The target is peptide deformylase from an Acidobacteriota bacterium: MPIKEILLLGNQQLWQPSAAIADIHSQATQALVTDLADTLADFRLRNGFGRAIAAPQIGALQKMIFVNLRDGSDPFALINPHIVNASDELFELWDDCFSLPNLMVRVRRHVSIDVRFADQFGKTRELTATDDLSELLQHEIDHLSGILATDRAIDARSLALRSEAMKNQGTTRFRF

The starting design is a 68-residue minibinder: MTSEEMREFYEKLSPEFQEVFREIIRIEEEGDLDDPKDRSEYNWLRFLLRQEINRIRRKEGLERPGYN

A model of the two together, with the target as the first chain:
Amino acid sequence: MPIKEILLLGNQQLWQPSAAIADIHSQATQALVTDLADTLADFRLRNGFGRAIAAPQIGALQKMIFVNLRDGSDPFALINPHIVNASDELFELWDDCFSLPNLMVRVRRHVSIDVRFADQFGKTRELTATDDLSELLQHEIDHLSGILATDRAIDARSLALRSEAMKNQGTTRFRF
Amino acid sequence: MTSEEMREFYEKLSPEFQEVFREIIRIEEEGDLDDPKDRSEYNWLRFLLRQEINRIRRKEGLERPGYN
């Protein structure tokens, strides 16, 4: 399976909206699932982290995310995902991204979201995601609208290189 | 997550998630994991259950906070 190159901050495709996927069962859509799965697995092998990837990060402007949490659960695709509800409660964290090598961004995310999507088998699913999974899915769904973590920075001083961000007691989450 | 780990958590689960666990076991015993419909549902239920077990572990302080 060919590994796809991950697009980096500055590539204009990362700021483009993605198109909805009309035919989940098409060969093109199923190939995209495989491409995302393989690219995520390769990134994790090379770098030691990474739980999800969005299609626009490999230059495919289609509404697909692939998740592999490596927590004993099976990986899955989210096709045409959208948030149908979000908590008023937020938390703050230092976020990272494959497309932002060595950069961390301080952002605010909803503590809980409800996401509706189709899986790679065409089955409609709804998921209530909280905490780490909530942040993860908000991050990936933003990619499908051409929104990067840098676009969600709390303020102009919310950017840090990874090594410096880790000095601030690691990735600390605060609820408000 | 193995079925053994899930069984160890069974009594801590809400009735809703106890039903999720029972359906996982039903598919293992009565289903066909080579059938895409059974595989899809099996994978999904295991994902849901894993997330709930992780939530319980964090609440009890049993899981590392290191998701960095």

The site combines a hydrophobic strand surface, including the target's F76, F117 and L127, with charged neighbours such as D71, D74 and R125. The binder's third helix lies across it, resting W44 and F47 on the hydrophobic part. Every structure and outcome here is computed, and nothing has been measured in a lab. Each step mutates the template, meaning the best design so far.

## Step 1: positions 1 and 54

The binder's M1 makes a backbone hydrogen bond with the target's G72, and its N54 hydrogen-bonds to the target's D71. Which way does affinity move with M1->H + N54->Y?

Predicted affinity stays about where it is, and so does the template. H1 has no steady partner, and Y54 only grazes the target's D71. The binder shifts, trading some contacts for others, which may even out.

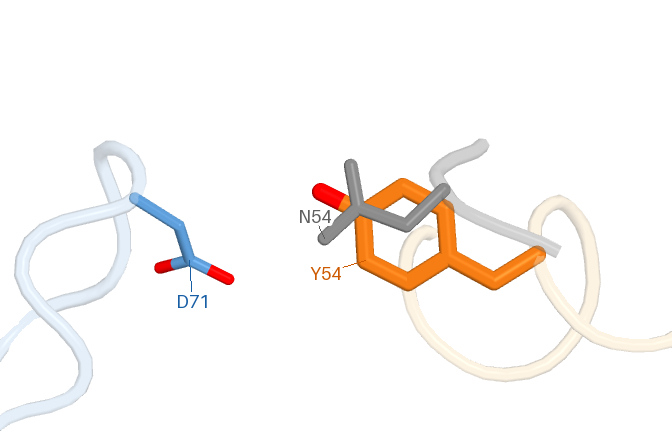
N54->Y beside the target's D71, with the old side chain gray, the new one orange and target residues blue. Each close-up shows one of several predicted models, with close polar atoms joined by dashes; only those that persist from model to model count as bonds in the text.

## Step 2: positions 37 and 51

The binder's K37 has no steady contact, while its Q51 hydrogen-bonds to D71 and leans on L133 of the target. A basic question: what does K37->E + Q51->L do to affinity?

It raises predicted affinity, and this becomes the template. L51 keeps the L133 contact, and E37 has no steady partner. The binder shifts, losing hydrogen bonds from M1 and S40, while N43, R50 and R58 gain polar links to the target's D74, D71 and T130, respectively. Leucine plausibly suits its hydrophobic neighbour, but we cannot credit either mutation alone.

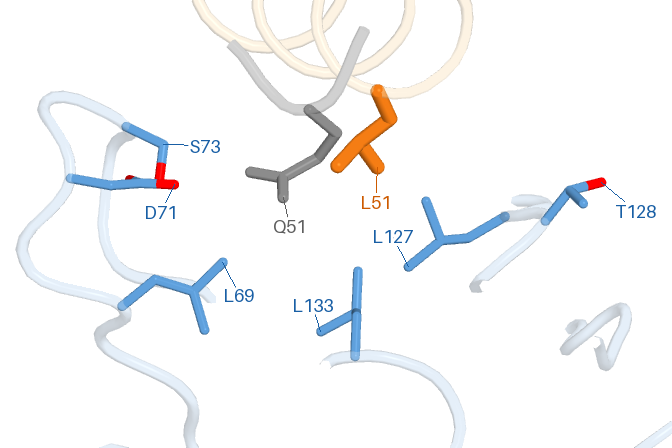
Q51->L among the target's D71, L127 and L133.

## Step 3: positions 43 and 50

The binder's N43 hydrogen-bonds to the target's D74, and its R50 forms a salt bridge with the target's D71. Is binding diminished by N43->K + R50->I?

No, predicted binding is about the same, and the template stands. K43 still touches D74, and I50 lies along the target's loop from D71 to S73. New hydrogen bonds in a shifted pose may offset those lost.

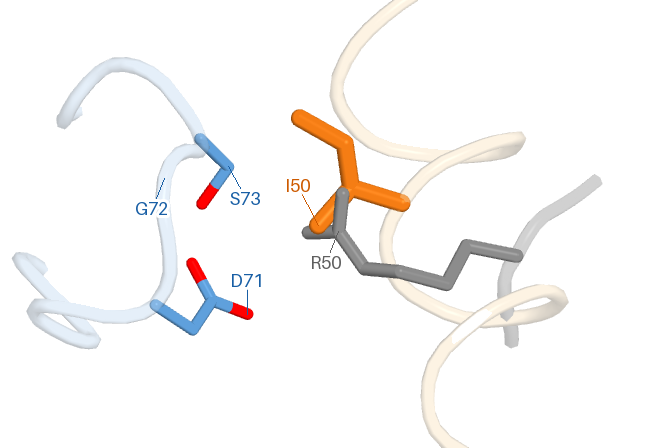
R50->I beside the target's D71, G72 and S73.

## Step 4: position 37

The binder's E37 has no regular partner. Which better describes the E37->W variant, a stronger binder than the template or a weaker one?

Neither: it is predicted to bind about equally, and is not kept. W37 rests against the target's K123 and makes a backbone hydrogen bond to it, so added contacts need not bring a gain.

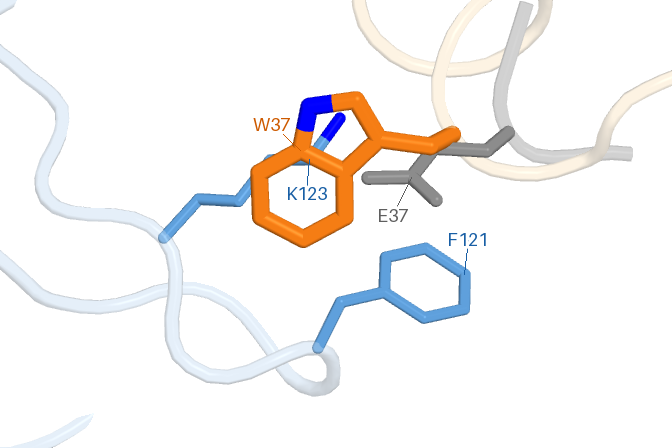
E37->W near the target's F121 and K123.

## Step 5: position 47

The binder's F47 sits against the target's L69, S73 and F76. If F47->Y were the only difference, would binding remain the same?

No, predicted binding falls sharply, and the binder can no longer be placed reliably. Tyrosine adds only a hydroxyl, so a likely explanation is that this largely hydrophobic spot lacks the room or a partner for it.

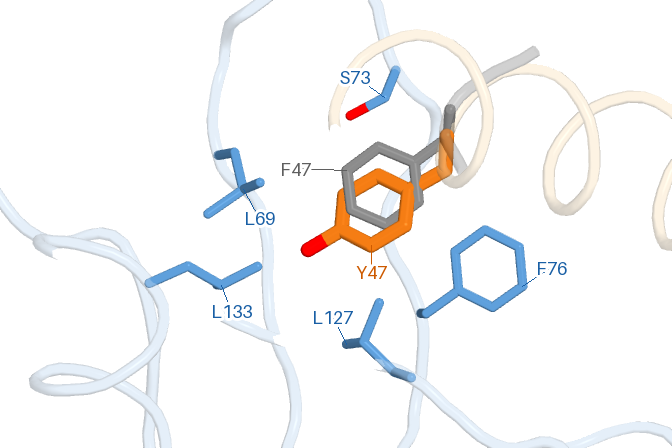
F47->Y among the target's L69, S73, F76 and L127.

## Step 6: position 68

N68, the binder's C-terminal residue, makes no lasting contact with the target. In which direction does N68->I move affinity?

Computed affinity hardly moves, and the template keeps N68. Isoleucine finds no steady partner either, presumably because this tail contributes little to the interface.

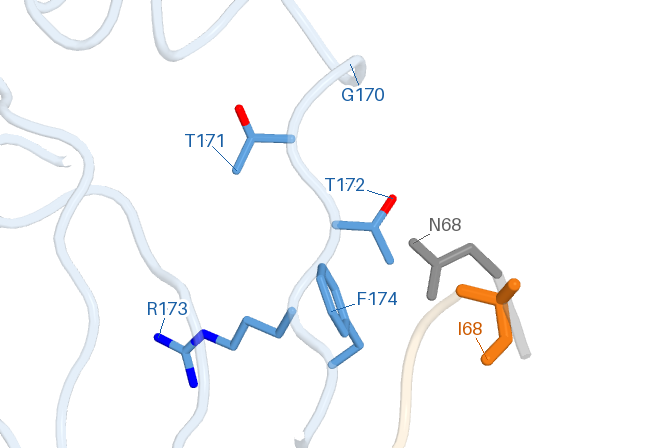
N68->I with the target's G170 to F174.

## Step 7: positions 41 and 58

The binder's E41 forms salt bridges with the target's K123 and R125. Its R58 pairs with D131 and hydrogen-bonds to T130 on the target. What does E41->T + R58->E do to affinity?

It greatly reduces predicted affinity. T41 only brushes K123, and E58 has no steady contact. Losing the charge pairs is the likely cause, though this step cannot say which position matters more.

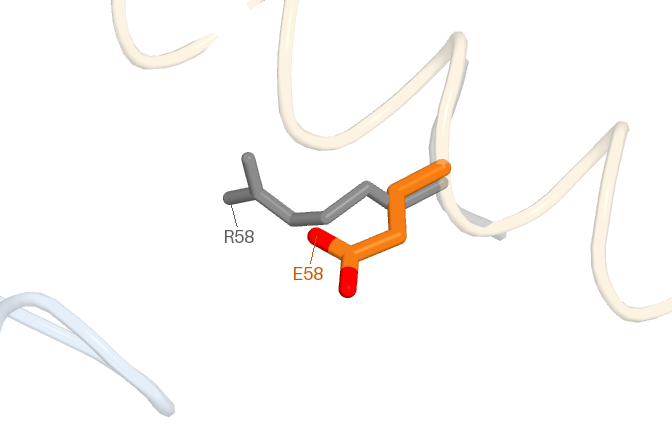
R58->E, with the old binder laid onto the new pose and no target residue near enough to draw.

## Step 8: positions 37 and 62

Neither E37 nor the loop residue L62 of the binder touches the target steadily. Does E37->D + L62->W diminish binding?

Yes, predicted binding is diminished. D37 gains a salt bridge with the target's K123, W62 finds no partner, and the binder's R58 loses its hydrogen bond to the target's T130. These contacts do not clearly explain the decline.

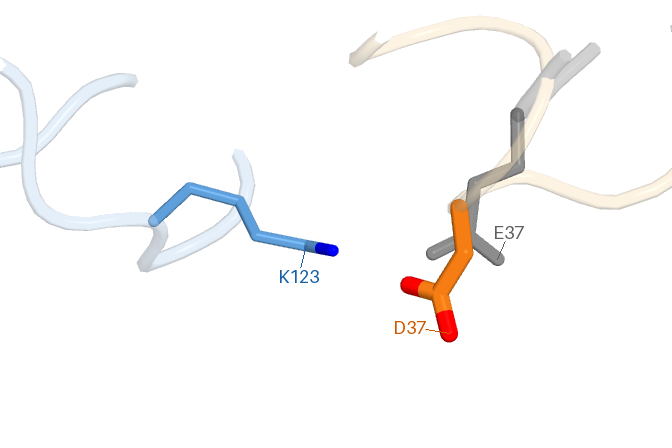
E37->D beside the target's K123.

## Step 9: positions 41 and 51

The binder's E41 pairs with the target's K123 and R125, and its L51 meets the target's L133. Is the E41->Q + L51->V variant stronger or weaker than the template?

It is predicted to be much weaker. V51 still touches L133, while Q41 offers a hydrogen bond to R125 in place of the salt bridges. Glutamine is about glutamate's size, which points to the missing charge, although the shorter valine may contribute.

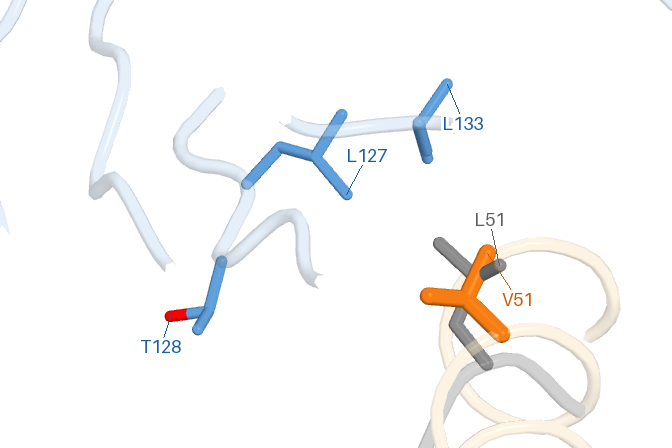
L51->V near the target's L127, T128 and L133.

## Step 10: positions 44 and 58

The binder's W44 covers the target's F76, F117 and R125, while its R58 reaches the target's T130 and D131. Would binding stay the same with W44->E + R58->K?

No, it drops steeply in the prediction, leaving no trustworthy pose. Lysine preserves the charge at 58, so suspicion falls on replacing a broad aromatic ring with an acid over hydrophobic ground. The pair does not isolate that effect.

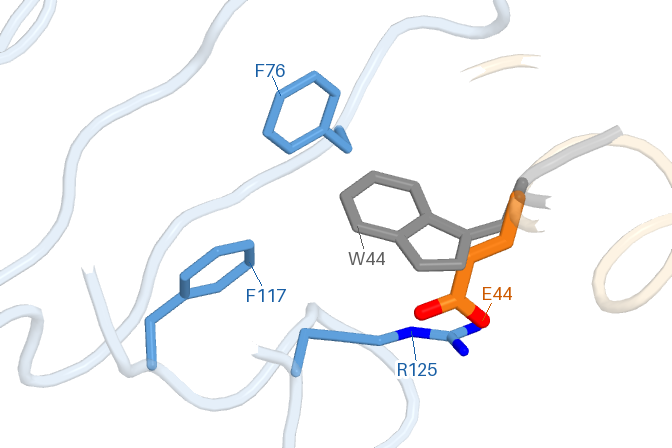
W44->E by the target's F76, F117 and R125, with the variant laid onto the template's pose.

## Step 11: positions 47 and 51

The binder's F47 contacts the target's L69, S73 and F76, and a turn along the helix, L51 contacts the target's L133. Where does affinity go with F47->A + L51->S?

Predicted affinity goes far down, and no dependable arrangement of the complex emerges. Both side chains shrink, probably leaving too little hydrophobic surface to seat the helix.

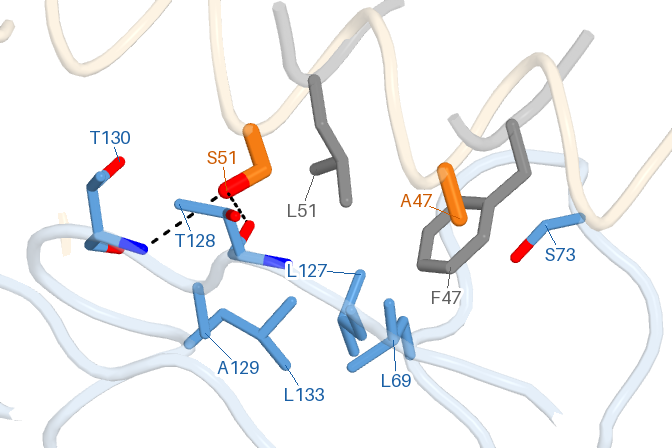
F47->A + L51->S near the target's L69, S73, L127 and L133.

## Step 12: position 58

Consider the binder's R58 alone, with its links to the target's T130 and D131. Forgive a simple question, but what does R58->A do to affinity?

It leaves predicted affinity essentially alone, though A58 keeps neither link, and the template is unchanged. Arginine appears dispensable. That makes the mutations at 41 and 44 likelier culprits in steps 7 and 10, although an acid at 58 could carry its own penalty.

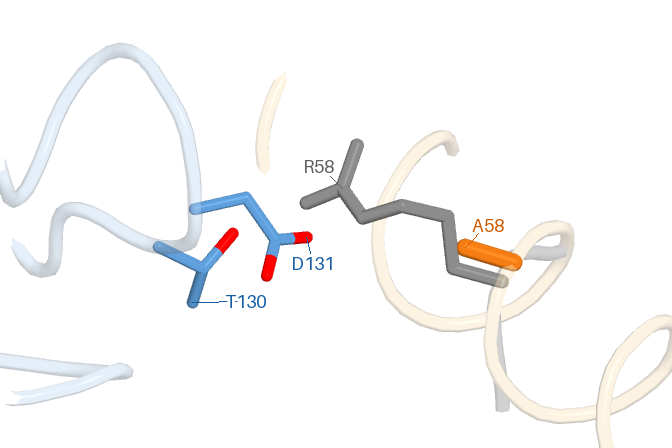
R58->A beside the target's T130 and D131.

## Step 13: positions 37 and 41

The binder's E37 is unpartnered, and its E41 bridges to the target's K123 and R125. Is binding diminished in the E37->D + E41->K variant?

Yes, modelled binding is greatly diminished. K41 has no steady contact, D37 scarcely reaches K123, and the binder shifts, parting its N43 and W44 from the target's D74 and F76, respectively. Lysine is probably repelled by the positive patch, though E37->D may share the blame.

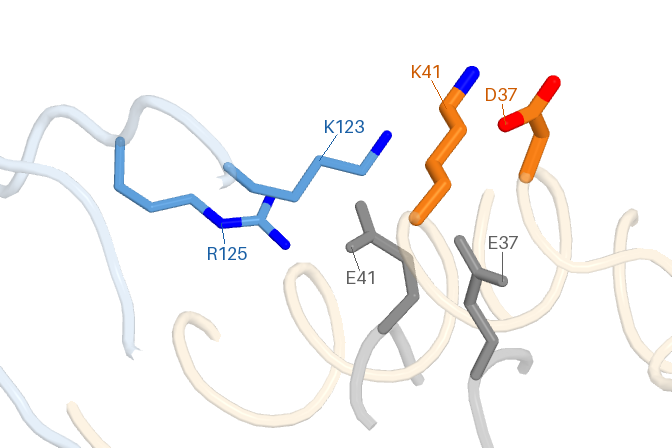
E37->D + E41->K with the target's K123 and R125.

## Step 14: position 40

The binder's S40 only skims the target's F121 and R125. Does S40->F make a stronger binder or a weaker one?

It makes a far stronger one in the prediction, and this becomes the template. F40 nestles against the target's D74, F76, D119, Q120 and F121, and the binder's E37 now touches F121 too. The ring seems to fill space that serine leaves empty, with aromatic neighbours to meet it.

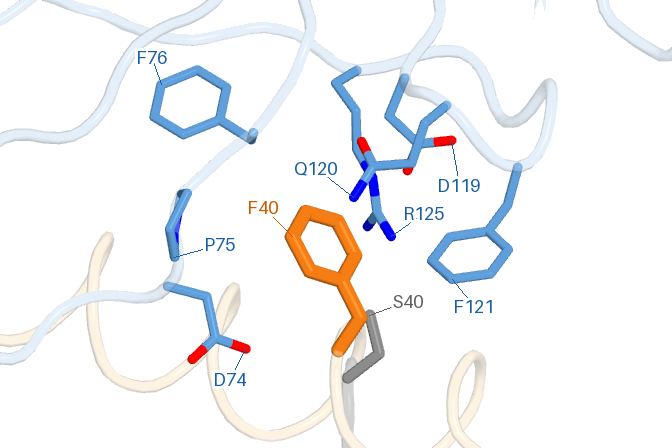
S40->F among the target's D74, F76, D119, Q120 and F121.

## Step 15: position 40 again

The binder's F40 spans the gap from the target's D74 and F76 to its D119 to F121 stretch. If F40->M were the only change, would binding hold steady?

No, predicted binding decreases sharply. M40 retains only F121, which the binder's E37 no longer touches. Methionine is hydrophobic too, so the ring's flat, rigid shape probably matters.

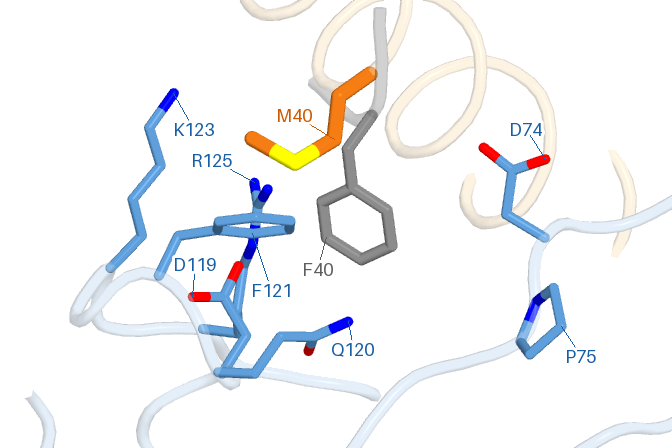
F40->M near the target's D74, D119, Q120 and F121.

## Step 16: position 41

The binder's E41 still pairs with the target's K123 and R125. Which way does E41->D send affinity?

Neither way: computed affinity stays about level, and the template keeps E41. The shorter aspartate makes the same salt bridges. Set beside the variants carrying threonine, glutamine and lysine here, this suggests that negative charge matters more than length.

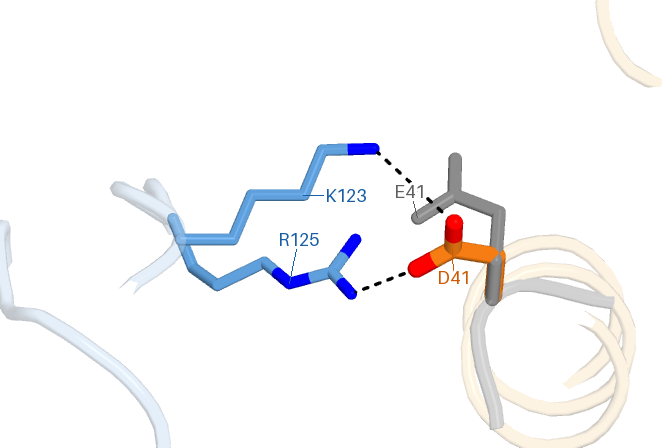
E41->D beside the target's K123 and R125.

## Step 17: positions 40 and 51

The binder's F40 lies against the target's D74, F76 and D119 to F121, while its L51 now only grazes the target's L127, T128 and L133. What does F40->Y + L51->S do to affinity?

It cuts predicted affinity heavily. Y40 keeps D119 to F121 but loses D74 and F76, and S51 has no steady contact. The hydroxyl may displace the ring, and serine removes hydrophobic surface; either or both could be responsible.

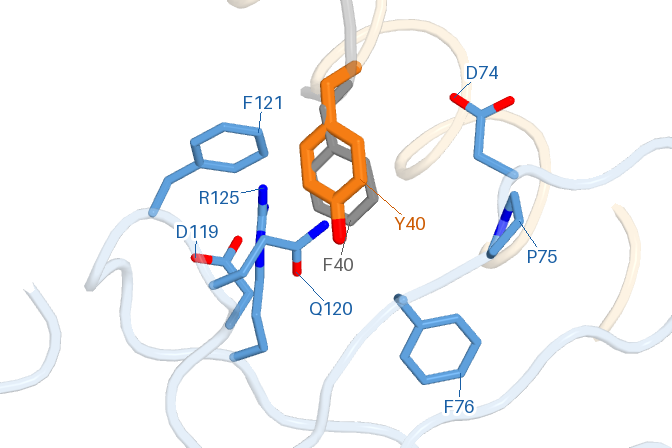
F40->Y among the target's D74, F76, D119 and F121.

## Step 18: position 43

The binder's N43 touches the target's D74 and hydrogen-bonds to it. Is binding diminished by N43->A?

Yes, it is predicted to weaken. A43 touches D74 without the hydrogen bond, and the binder's F40 loses its own contact with D74. A polar partner for this acid seems useful. The lysine tolerated in step 3 could fit that reading, though it comes with another mutation on an earlier template.

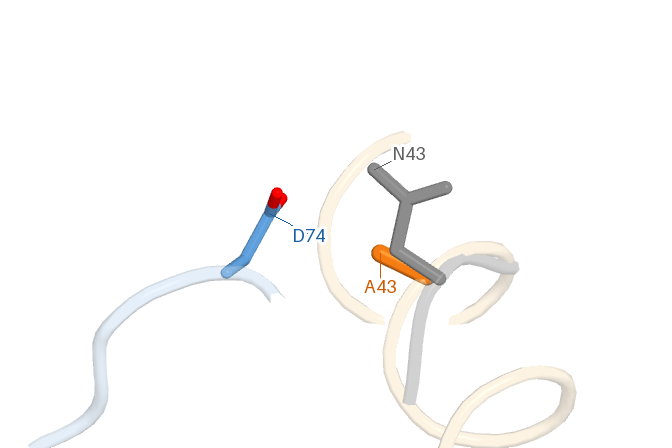
N43->A beside the target's D74.

## What this target wants

The best design carries K37->E + S40->F + Q51->L: MTSEEMREFYEKLSPEFQEVFREIIRIEEEGDLDDPEDRFEYNWLRFLLRLEINRIRRKEGLERPGYN

It is predicted to bind far better than the starting design, with a confidently modelled interface.

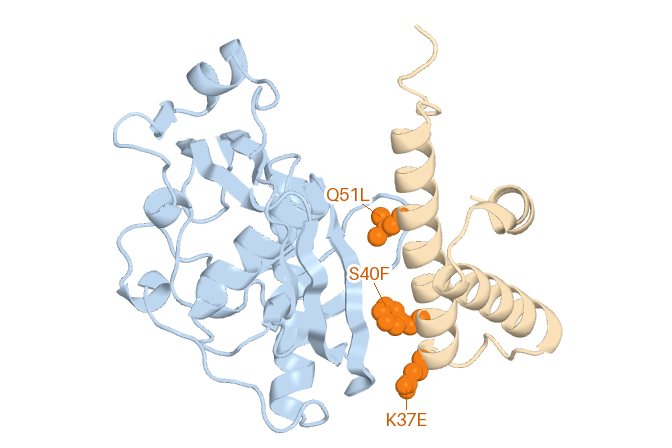
The whole final complex, with the target pale blue, the binder pale orange and side chains that differ from the start as orange spheres.

The predictions favor a helix with an aromatic face. On the binder, that means F40 between the target's F76 and F121, W44 over the target's F76, F117, R125 and L127, and F47 against the target's L69, S73 and F76. The fit looks exacting, since methionine at 40 or tyrosine at 47 is very costly on its own. The case for W44 rests on its contacts and a paired mutation.

Around that face, they favor glutamate or aspartate at binder position 41 for the target's K123 and R125, and a polar side chain such as asparagine at 43 for the target's D74. Leucine is the best-supported choice at 51, though it is never tested alone. Binder positions 37, 58 and 68 each tolerate a substantial change.

The predictions argue against shrinking the aromatic side chains or adding hydroxyls to them, putting charge on the hydrophobic face, and removing or reversing the negative charge at 41.